Researcher: To bind a protein surface, a minibinder has to displace water and repay the cost with well-fitted nonpolar groups and well-paired polar ones. How does that work out on this YbgA family protein from Bacillaceae? The sequence may be just one domain of it.

Target: MLMSDKEMRKVTEKLWAKNKYSVMAKGYEHYKHVSNVLKEAQSVEELYDIYVLIGESIRLPYTKKGMRTTLEHMWGYFKNRADKDEKREFFRSMNEILDGEGELSEEQIKLLKNPVTHLVNKYPSDYISQSHFIRGDVGWNVLFEGKDYVGITKEDYKKASESNL

Starting binder, 85 residues: MKRKKTDEEIDQLYVELDALRRERAKSSDPAERARLAAEIRAVYREFLRALYPPLDEDDIESLLDVEEADVEIFGDEGPEAFFRQ

Folding the sequences together gives this model.
């Protein structure tokens, strides 16, 4: 399916929305860089550069500082719904792991995501539930559109760029 | 830090925040939008300060900055509304 420049911008913004928490968890500076570049992008070529940048950023290691920022921001989506026990458990689990020394292990990353997964199951949010941070088993470059997963590729950007010529 | 906000006071901050976000979404006047953005930031800061356990002030400022960046990219109602489109 051929996409216009306007459609490719919206697709790229949806990709960013899906991936921003995973990128933020790699470091706030990475989130800030991608968001600034996307704000200024105008051409399909610039949008493809952001697609590449998101993919590169996803491969970075998680950091404790980035993870804390991410979990605190995601808490904002649930703070007016969660009960006192859920709030206590969210911050207890976050602080127990993130106040410790050393780099995050894969098991620690999984444990940090569990409270958010619990909250989104109890208080549904399509936006949060489809975030790459939560659904890392779905590729970073795959969007859920209606009832289908749709892969976004270099070819989609190339076709959009050619249609402008 | 002398007094904690009640659950009712926290809910009221959220109602006020939502109303301000809707008001900004209706405005096309840059000066009015800037004034509303500042008011939204102030109300959201108070909401975040009411959370328990308390957040570090630097973390609060980062959360405020992220919301403002999201508005520039996804629109006045934020990424959740944009994502559903």
């Amino acid at each position: 399916m051929l996409m216009s420049d306007k459609e490719m911008r919206k697709v790229t913004e949806k990709l960013w929305a899906k991936n921003k928490y995973s990128v933020m968890a790699k470091g706030y500076e990475h989130y800030k860089h991608v968001s600034n570049v996307l704000k200024e992008a105008q051409s399909v070529e610039e949008l493809y550069d952001i697609y590449v940048l998101i993919g590169e950023s996803i491969r970075l290691p998680y950091t404790k500082k980035g993870m804390r920022t991410t979990l605190e921001h995601m808490w904002g989506y649930f703070k007016n719904r969660a009960d006192k026990d859920e709030k206590r458990e969210f911050f207890r689990s976050m602080n127990e792991i993130l106040d410790g020394e050393g780099e995050l292990s894969e098991e620690q990353i999984k444990l940090l995501k569990n409270p958010v997964t619990h909250l989104v199951n109890k208080y549904p949010s399509d936006y949060i539930s489809q975030s790459h941070f939560i659904r890392g088993d779905v590729g970073w470059n795959v969007l859920f559109e209606g009832k289908d997963y749709v892969g976004i590729t270099k070819e989609d950007y190339k076709k959009a760029s050619e249609s402008n010529l | 830090m002398k007094r904690k906000k009640t659950d009712e006071e926290i809910d009221q901050l959220y109602v006020e925040l939502d109303a301000l976000r809707r008001e900004r979404a209706k405005s096309s006047d840059p000066a009015e939008r800037a004034r509303l953005a500042a008011e939204i930031r102030a109300v959201y800061r108070e909401f975040l300060r009411a959370l328990y356990p308390p957040l570090d002030e630097d973390d609060i400022e980062s959360l405020l900055d992220v919301e403002e960046a999201d508005v520039e990219i996804f629109g006045d109602e934020g990424p959740e509304a944009f994502f559903r489109q």

Modeller: Every structure and outcome here is predicted, not measured. Each trial mutates the baseline, meaning the best binder so far. The starting design has no reliable pose on the target, so its residues have no contacts to assign.

Researcher: Take Leu63Asn in the binder's third helix, with Phe82Arg in its fourth. Where does this variant land relative to the baseline?

Modeller: On par, by prediction. It still has no dependable pose, so we learn little about either position. Neither mutation is kept.

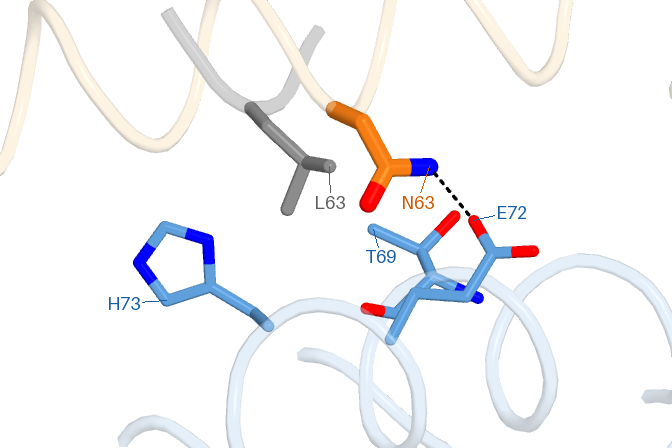
Leu63Asn near target Thr69, Glu72 and His73, with the old side chain gray, the new one orange and target residues blue, as in all the close-ups. In every panel, a dashed line is a polar contact in that particular model; the discussion ignores those that don't recur across predictions.

Researcher: Do Phe74Glu and Phe83Arg, in those same helices, push affinity up or down?

Modeller: Down, the prediction says. Trading aromatic rings for charges may remove useful nonpolar surface, but with no settled pose, contacts cannot explain it.

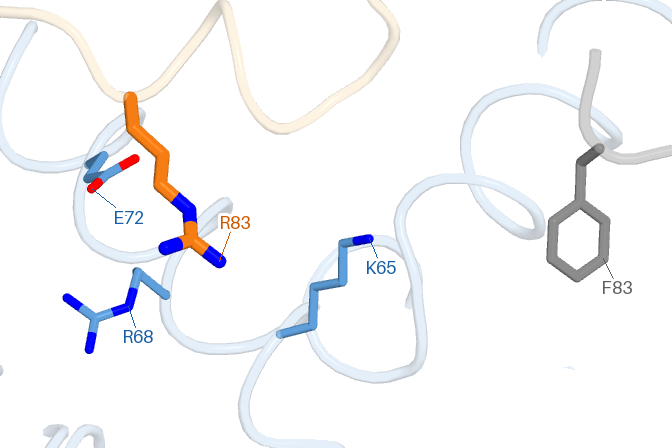
Phe83Arg near target Lys65, Arg68 and Glu72, with the old binder laid onto the new pose.

Researcher: Sort Tyr52Phe, in a loop, plus Phe83Met into a bin: stronger binder, weaker binder or no change.

Modeller: A much stronger predicted binder, and the new baseline. A defined pose appears, with Met83 against target Lys14, Ala17, Lys18 and Tyr127, while Phe52 just grazes target Phe91. Flexible methionine may fit among those lysine stems better than a rigid ring, though this trial alone cannot divide the credit.

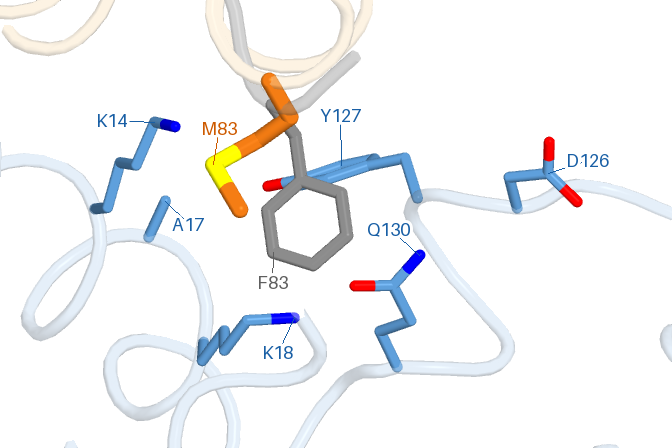
Phe83Met beside target Lys14, Ala17, Lys18, Asp126, Tyr127 and Gln130.

Researcher: Binder Pro53, in the loop, has no lasting target contact, and Glu80, in the fourth helix, rests on target Tyr127. Would binding be better or worse after Pro53Arg and Glu80Leu?

Modeller: Far worse, as modelled, and the pose becomes uncertain again. Proline may brace the loop, or the target may favor a polar partner at position 80. Either could account for it.

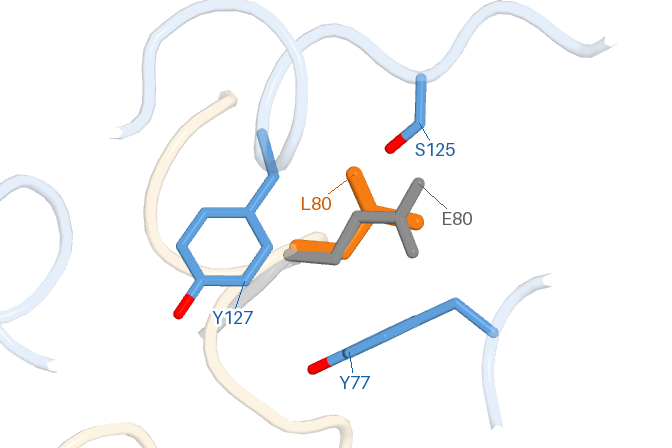
Glu80Leu near target Tyr77, Ser125 and Tyr127.

Researcher: Next are Phe82Tyr and Met83Leu. Phe82 lies against target Lys10, Glu13 and Lys14, beside Met83's patch. Does this variant hold on more tightly?

Modeller: Seemingly not; its predicted grip loosens. Tyr82 hydrogen-bonds to target Glu13 but leaves Lys10, and Leu83 no longer reaches target Lys18. Binder Leu51 and Phe52 gain packing on target Trp75, yet I infer that the gains do not repay the poorer fit of the fourth helix.

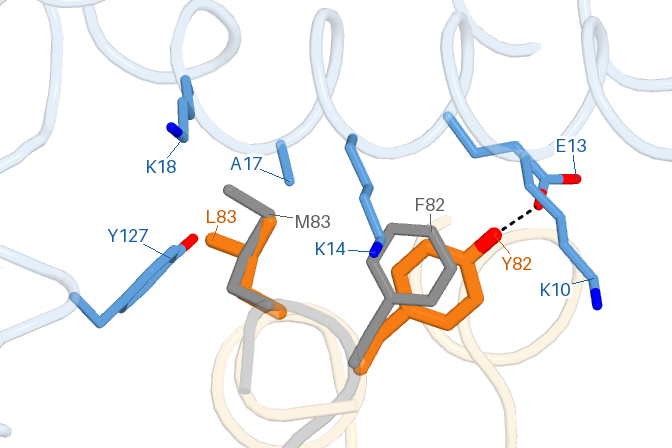
Phe82Tyr and Met83Leu with target Lys10, Glu13, Lys14, Ala17, Lys18 and Tyr127.

Researcher: In the third helix, Ile73 nestles among target Glu13, Trp16, Ser35, Leu38 and Lys39, and Phe74 meets target Trp16, Ala17 and Lys20. Where does Ile73Ser with Phe74Gly land?

Modeller: Far below the baseline in the prediction, with no reliable pose. The pair strips away adjacent hydrophobic side chains, probably leaving target Trp16 poorly covered, and glycine may also destabilize the helix.

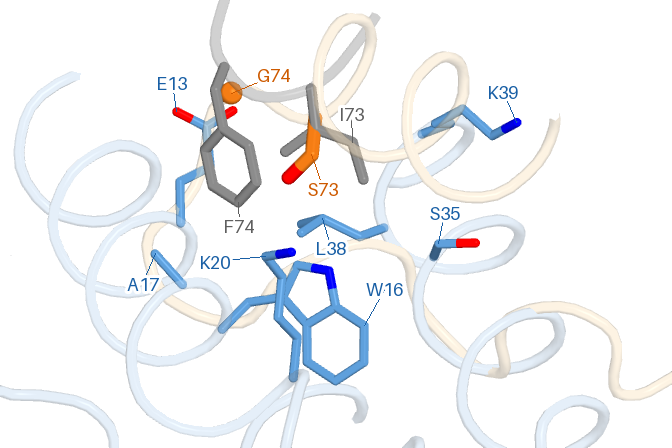
Ile73Ser and Phe74Gly laid onto the earlier design's pose, with target Glu13, Trp16, Ala17, Lys20, Ser35, Leu38 and Lys39.

Researcher: Phe52Tyr restores the original loop residue, where phenylalanine only brushes target Phe91. Does affinity go up or down?

Modeller: Neither direction, the model suggests. Tyr52 makes a backbone hydrogen bond with target Lys87, while binder Asp59 loses its salt bridge to target Lys65. Phe52 stays, but since reverting it matters so little, Met83 probably drove the earlier gain.

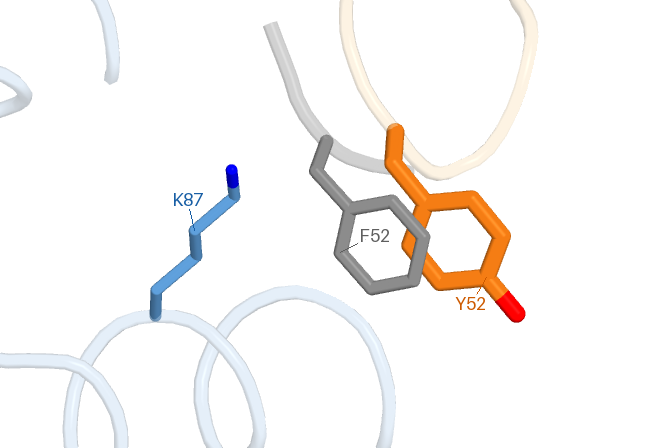
Phe52Tyr beside target Lys87.

Researcher: Asp7, in the first helix, has no consistent target partner. Which bin does Asp7Tyr go in?

Modeller: No change in predicted binding. Tyrosine finds no steady partner either, so its ring presumably adds no buried surface. Asp7 stays.

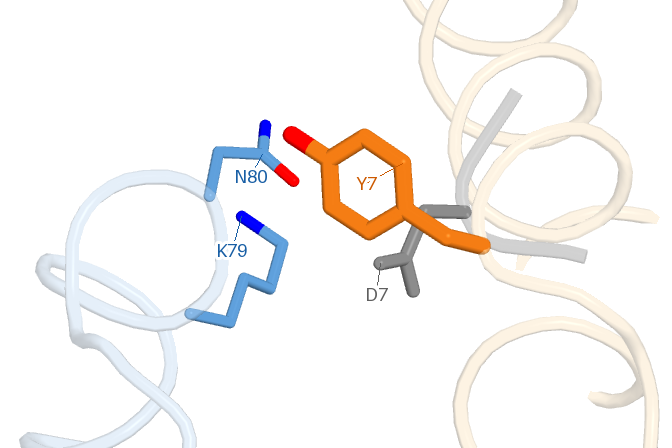
Asp7Tyr near target Lys79 and Asn80.

Researcher: What about Ile73Ala alone, at the position facing target Trp16 and Leu38? Better or worse?

Modeller: Much worse, by prediction, and the pose is no longer dependable. This isolates Ile73. Alanine suits a helix well, so the likely cause is the space left where isoleucine filled a hydrophobic pocket.

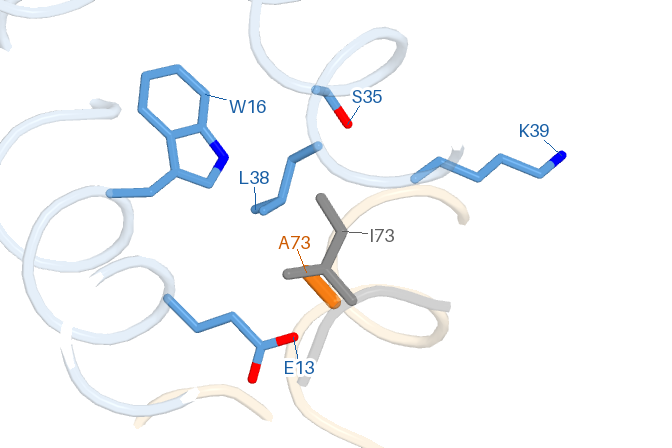
Ile73Ala with target Glu13, Trp16, Ser35, Leu38 and Lys39.

Researcher: Leu51, in the second helix, makes only glancing contact with target Trp75 and Lys79. Does the Leu51Glu variant hold on more tightly?

Modeller: Seemingly yes, by a large predicted margin, and it becomes the baseline. Glu51 forms salt bridges with target Lys79 and Lys87, hydrogen-bonds to Trp75, and packs against Trp75, Lys79 and Phe91. Binder Tyr14 now lies on target Gly76 and hydrogen-bonds to its backbone, and Phe52 settles against target Trp75. Glutamate seems to suit this mixed patch because its stem can pack while its tip pairs with the lysines.

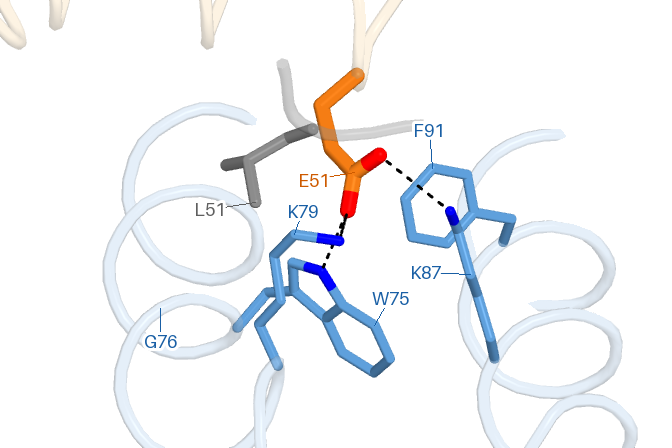
Leu51Glu with target Trp75, Gly76, Lys79, Lys87 and Phe91.

Researcher: Ile10, in the first helix, skims target Lys79, and Phe82 still sits on target Lys10, Glu13 and Lys14. Where does Ile10Glu with Phe82Trp land?

Modeller: Far below the baseline, as computed. Glu10 bridges to target Lys79 and Lys87, Trp82 keeps the old ring's partners, and Pro53 reaches target Phe91. But binder Asp11 loses its bridge to target Lys79, and Tyr14 loses its hold on target Gly76. The extra acid may compete for lysines that are already paired, though the bulkier tryptophan could also be responsible.

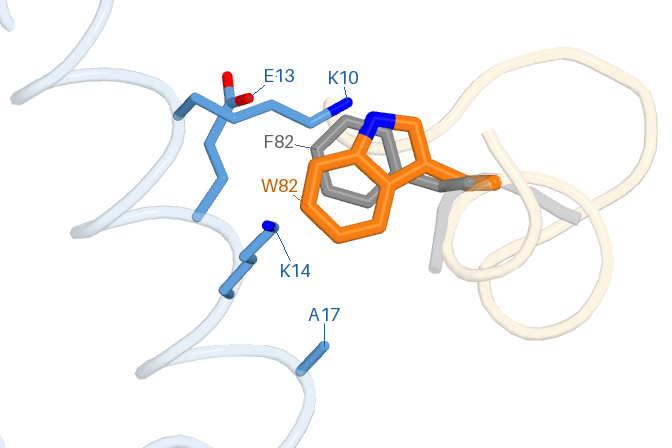
Phe82Trp with target Lys10, Glu13, Lys14 and Ala17.

Researcher: In the third helix, Asp65 leans on target Tyr28, and Ile73 occupies its pocket. Do Asp65Lys and Ile73Val push affinity up or down?

Modeller: Sharply down, in the model. Lys65 on the binder still touches target Tyr28, but Val73 keeps only target Leu38. Valine is one carbon shorter and probably underfills the pocket. The charge reversal may add to the loss.

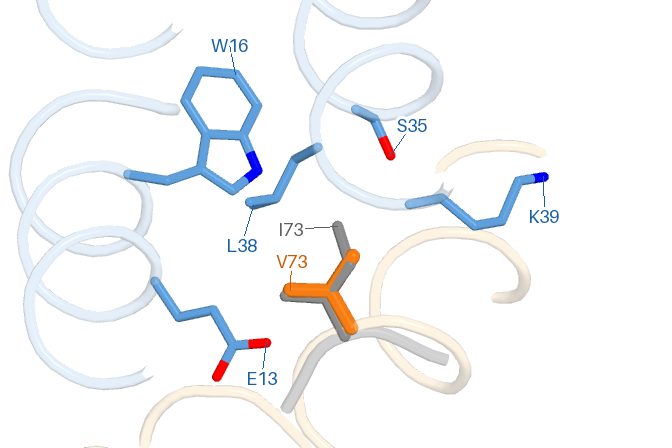
Ile73Val with target Glu13, Trp16, Ser35, Leu38 and Lys39.

Researcher: Phe47, in the second helix, packs against target Lys79. Val66, in the third, meets target Met24, Tyr28 and Tyr31. Which bin for Phe47Tyr with Val66Ile?

Modeller: A stronger predicted binder, and both mutations carry forward. Tyr47 stays on target Lys79, while Ile66 keeps valine's partners and adds target His73. Binder Asp7 gains a salt bridge to target Lys87, although Tyr14, Asp59 and Glu80 lose packing on target Asn80, Thr69 and Tyr77, respectively. Fuller packing by isoleucine is a plausible reason, but neither mutation is tested alone.

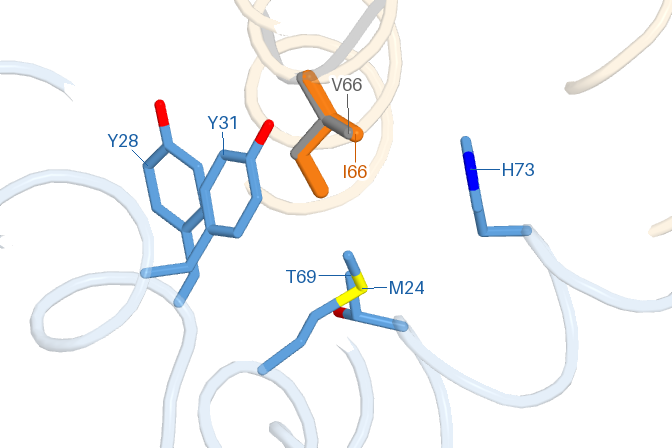
Val66Ile with target Met24, Tyr28, Tyr31, Thr69 and His73.

Researcher: Ser62, in the third helix, touches target Tyr28. Would binding be better or worse with Ser62Leu, paired with Ile73Val in the pocket by target Trp16?

Modeller: Worse, according to the prediction. Leu62 stays on target Tyr28 and Ile66 gains a backbone hydrogen bond with target Tyr31, but Val73 only skims target Glu13, Trp16, Ser35 and Leu38. Every variant that shortens residue 73 falls behind, so loose packing there is the likelier cause.

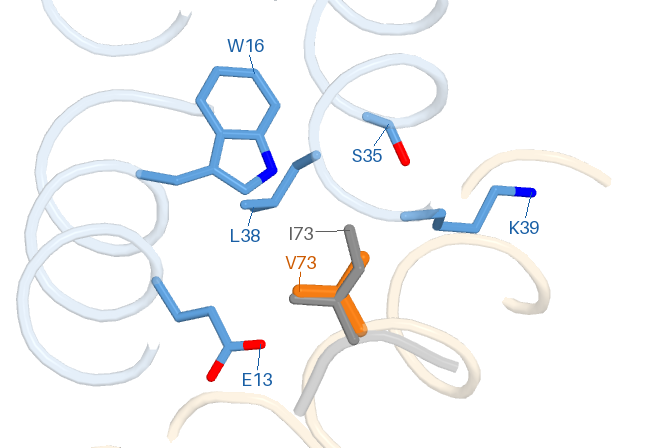
Ile73Val among target Glu13, Trp16, Ser35, Leu38 and Lys39.

Researcher: Binder Tyr14 holds target Gly76 and rests on Lys79, while Glu51 engages target Trp75, Lys79, Lys87 and Phe91. With Tyr14Asp and Glu51Ile, does the binder hold on more tightly?

Modeller: Seemingly not; the modelled grip weakens. Asp14 bridges to target Lys79 but leaves Gly76, and Ile51 merely grazes target Phe91. Asp7's bridge to target Lys87 and Gln85's backbone hydrogen bond with target Lys14 also go, despite small additions at Ile66 and Glu80. The result fits a preference for glutamate over a hydrocarbon at 51, though losing Tyr14 may matter too.

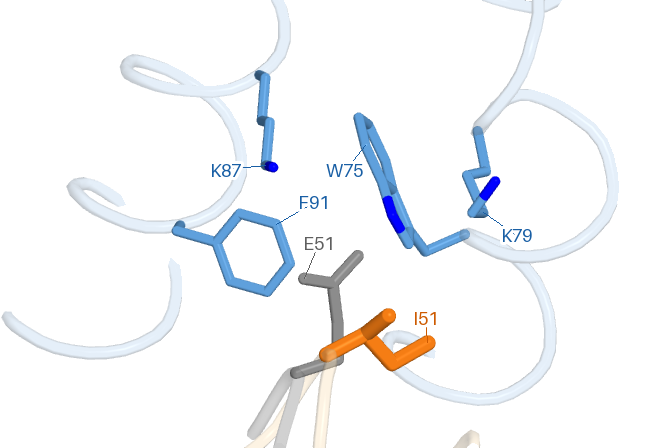
Glu51Ile with target Trp75, Lys79, Lys87 and Phe91.

Researcher: In the third helix, Asp58 has no steady partner and Asp65 now only brushes target Tyr28. Where does Asp58Glu with Asp65Glu land?

Modeller: On par in predicted binding, so neither is kept. Glu58 reaches target Lys65 for a salt bridge, and Glu65 packs against and hydrogen-bonds to target Tyr28, while Gln85 loses its bond with target Lys14. Such polar contacts may do little more than replace water.

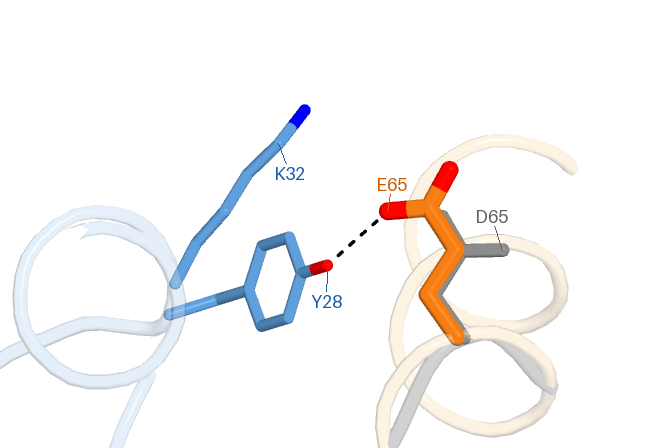
Asp65Glu near target Tyr28 and Lys32.

Researcher: Which design is best overall, and what does this target want?

Modeller: The one carrying Phe47Tyr, Leu51Glu, Tyr52Phe, Val66Ile and Phe83Met. It is predicted to bind far better than the start, with a well-defined interface.

Final binder: MKRKKTDEEIDQLYVELDALRRERAKSSDPAERARLAAEIRAVYREYLRAEFPPLDEDDIESLLDIEEADVEIFGDEGPEAFMRQ

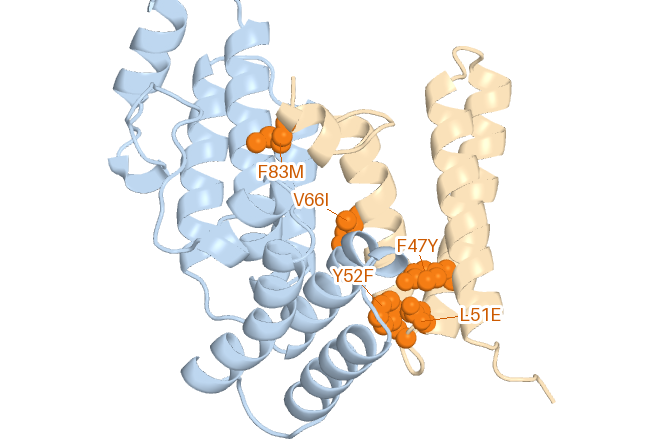
The whole final complex, with the target pale blue, the binder pale orange and side chains that differ from the start as orange spheres.

Modeller: The predictions favor a snug hydrophobic center: Ile73 by target Trp16 and Leu38, Phe74 beside it, and flexible Met83 over target Lys14 and Ala17. They also favor glutamate at 51, pairing with target Lys79 and Lys87 next to Trp75. Those are the positions with single-mutation evidence, apart from Phe74, which changes only in pairs.

Supporting these in the final model are Ile66 among target Met24, Tyr28, Tyr31 and His73, and aromatic rings at 14, 47, 52 and 82. Binder Asp7, Asp11, Asp59, Asp70 and Glu72 pair with target Lys87, Lys79, Lys65, Lys20 and Lys39, respectively.

Above all, the predictions argue against shrinking residue 73. Less certainly, they disfavor a nonpolar residue at 51, replacing Phe74 or Met83, and crowding more acid around lysines that already have partners.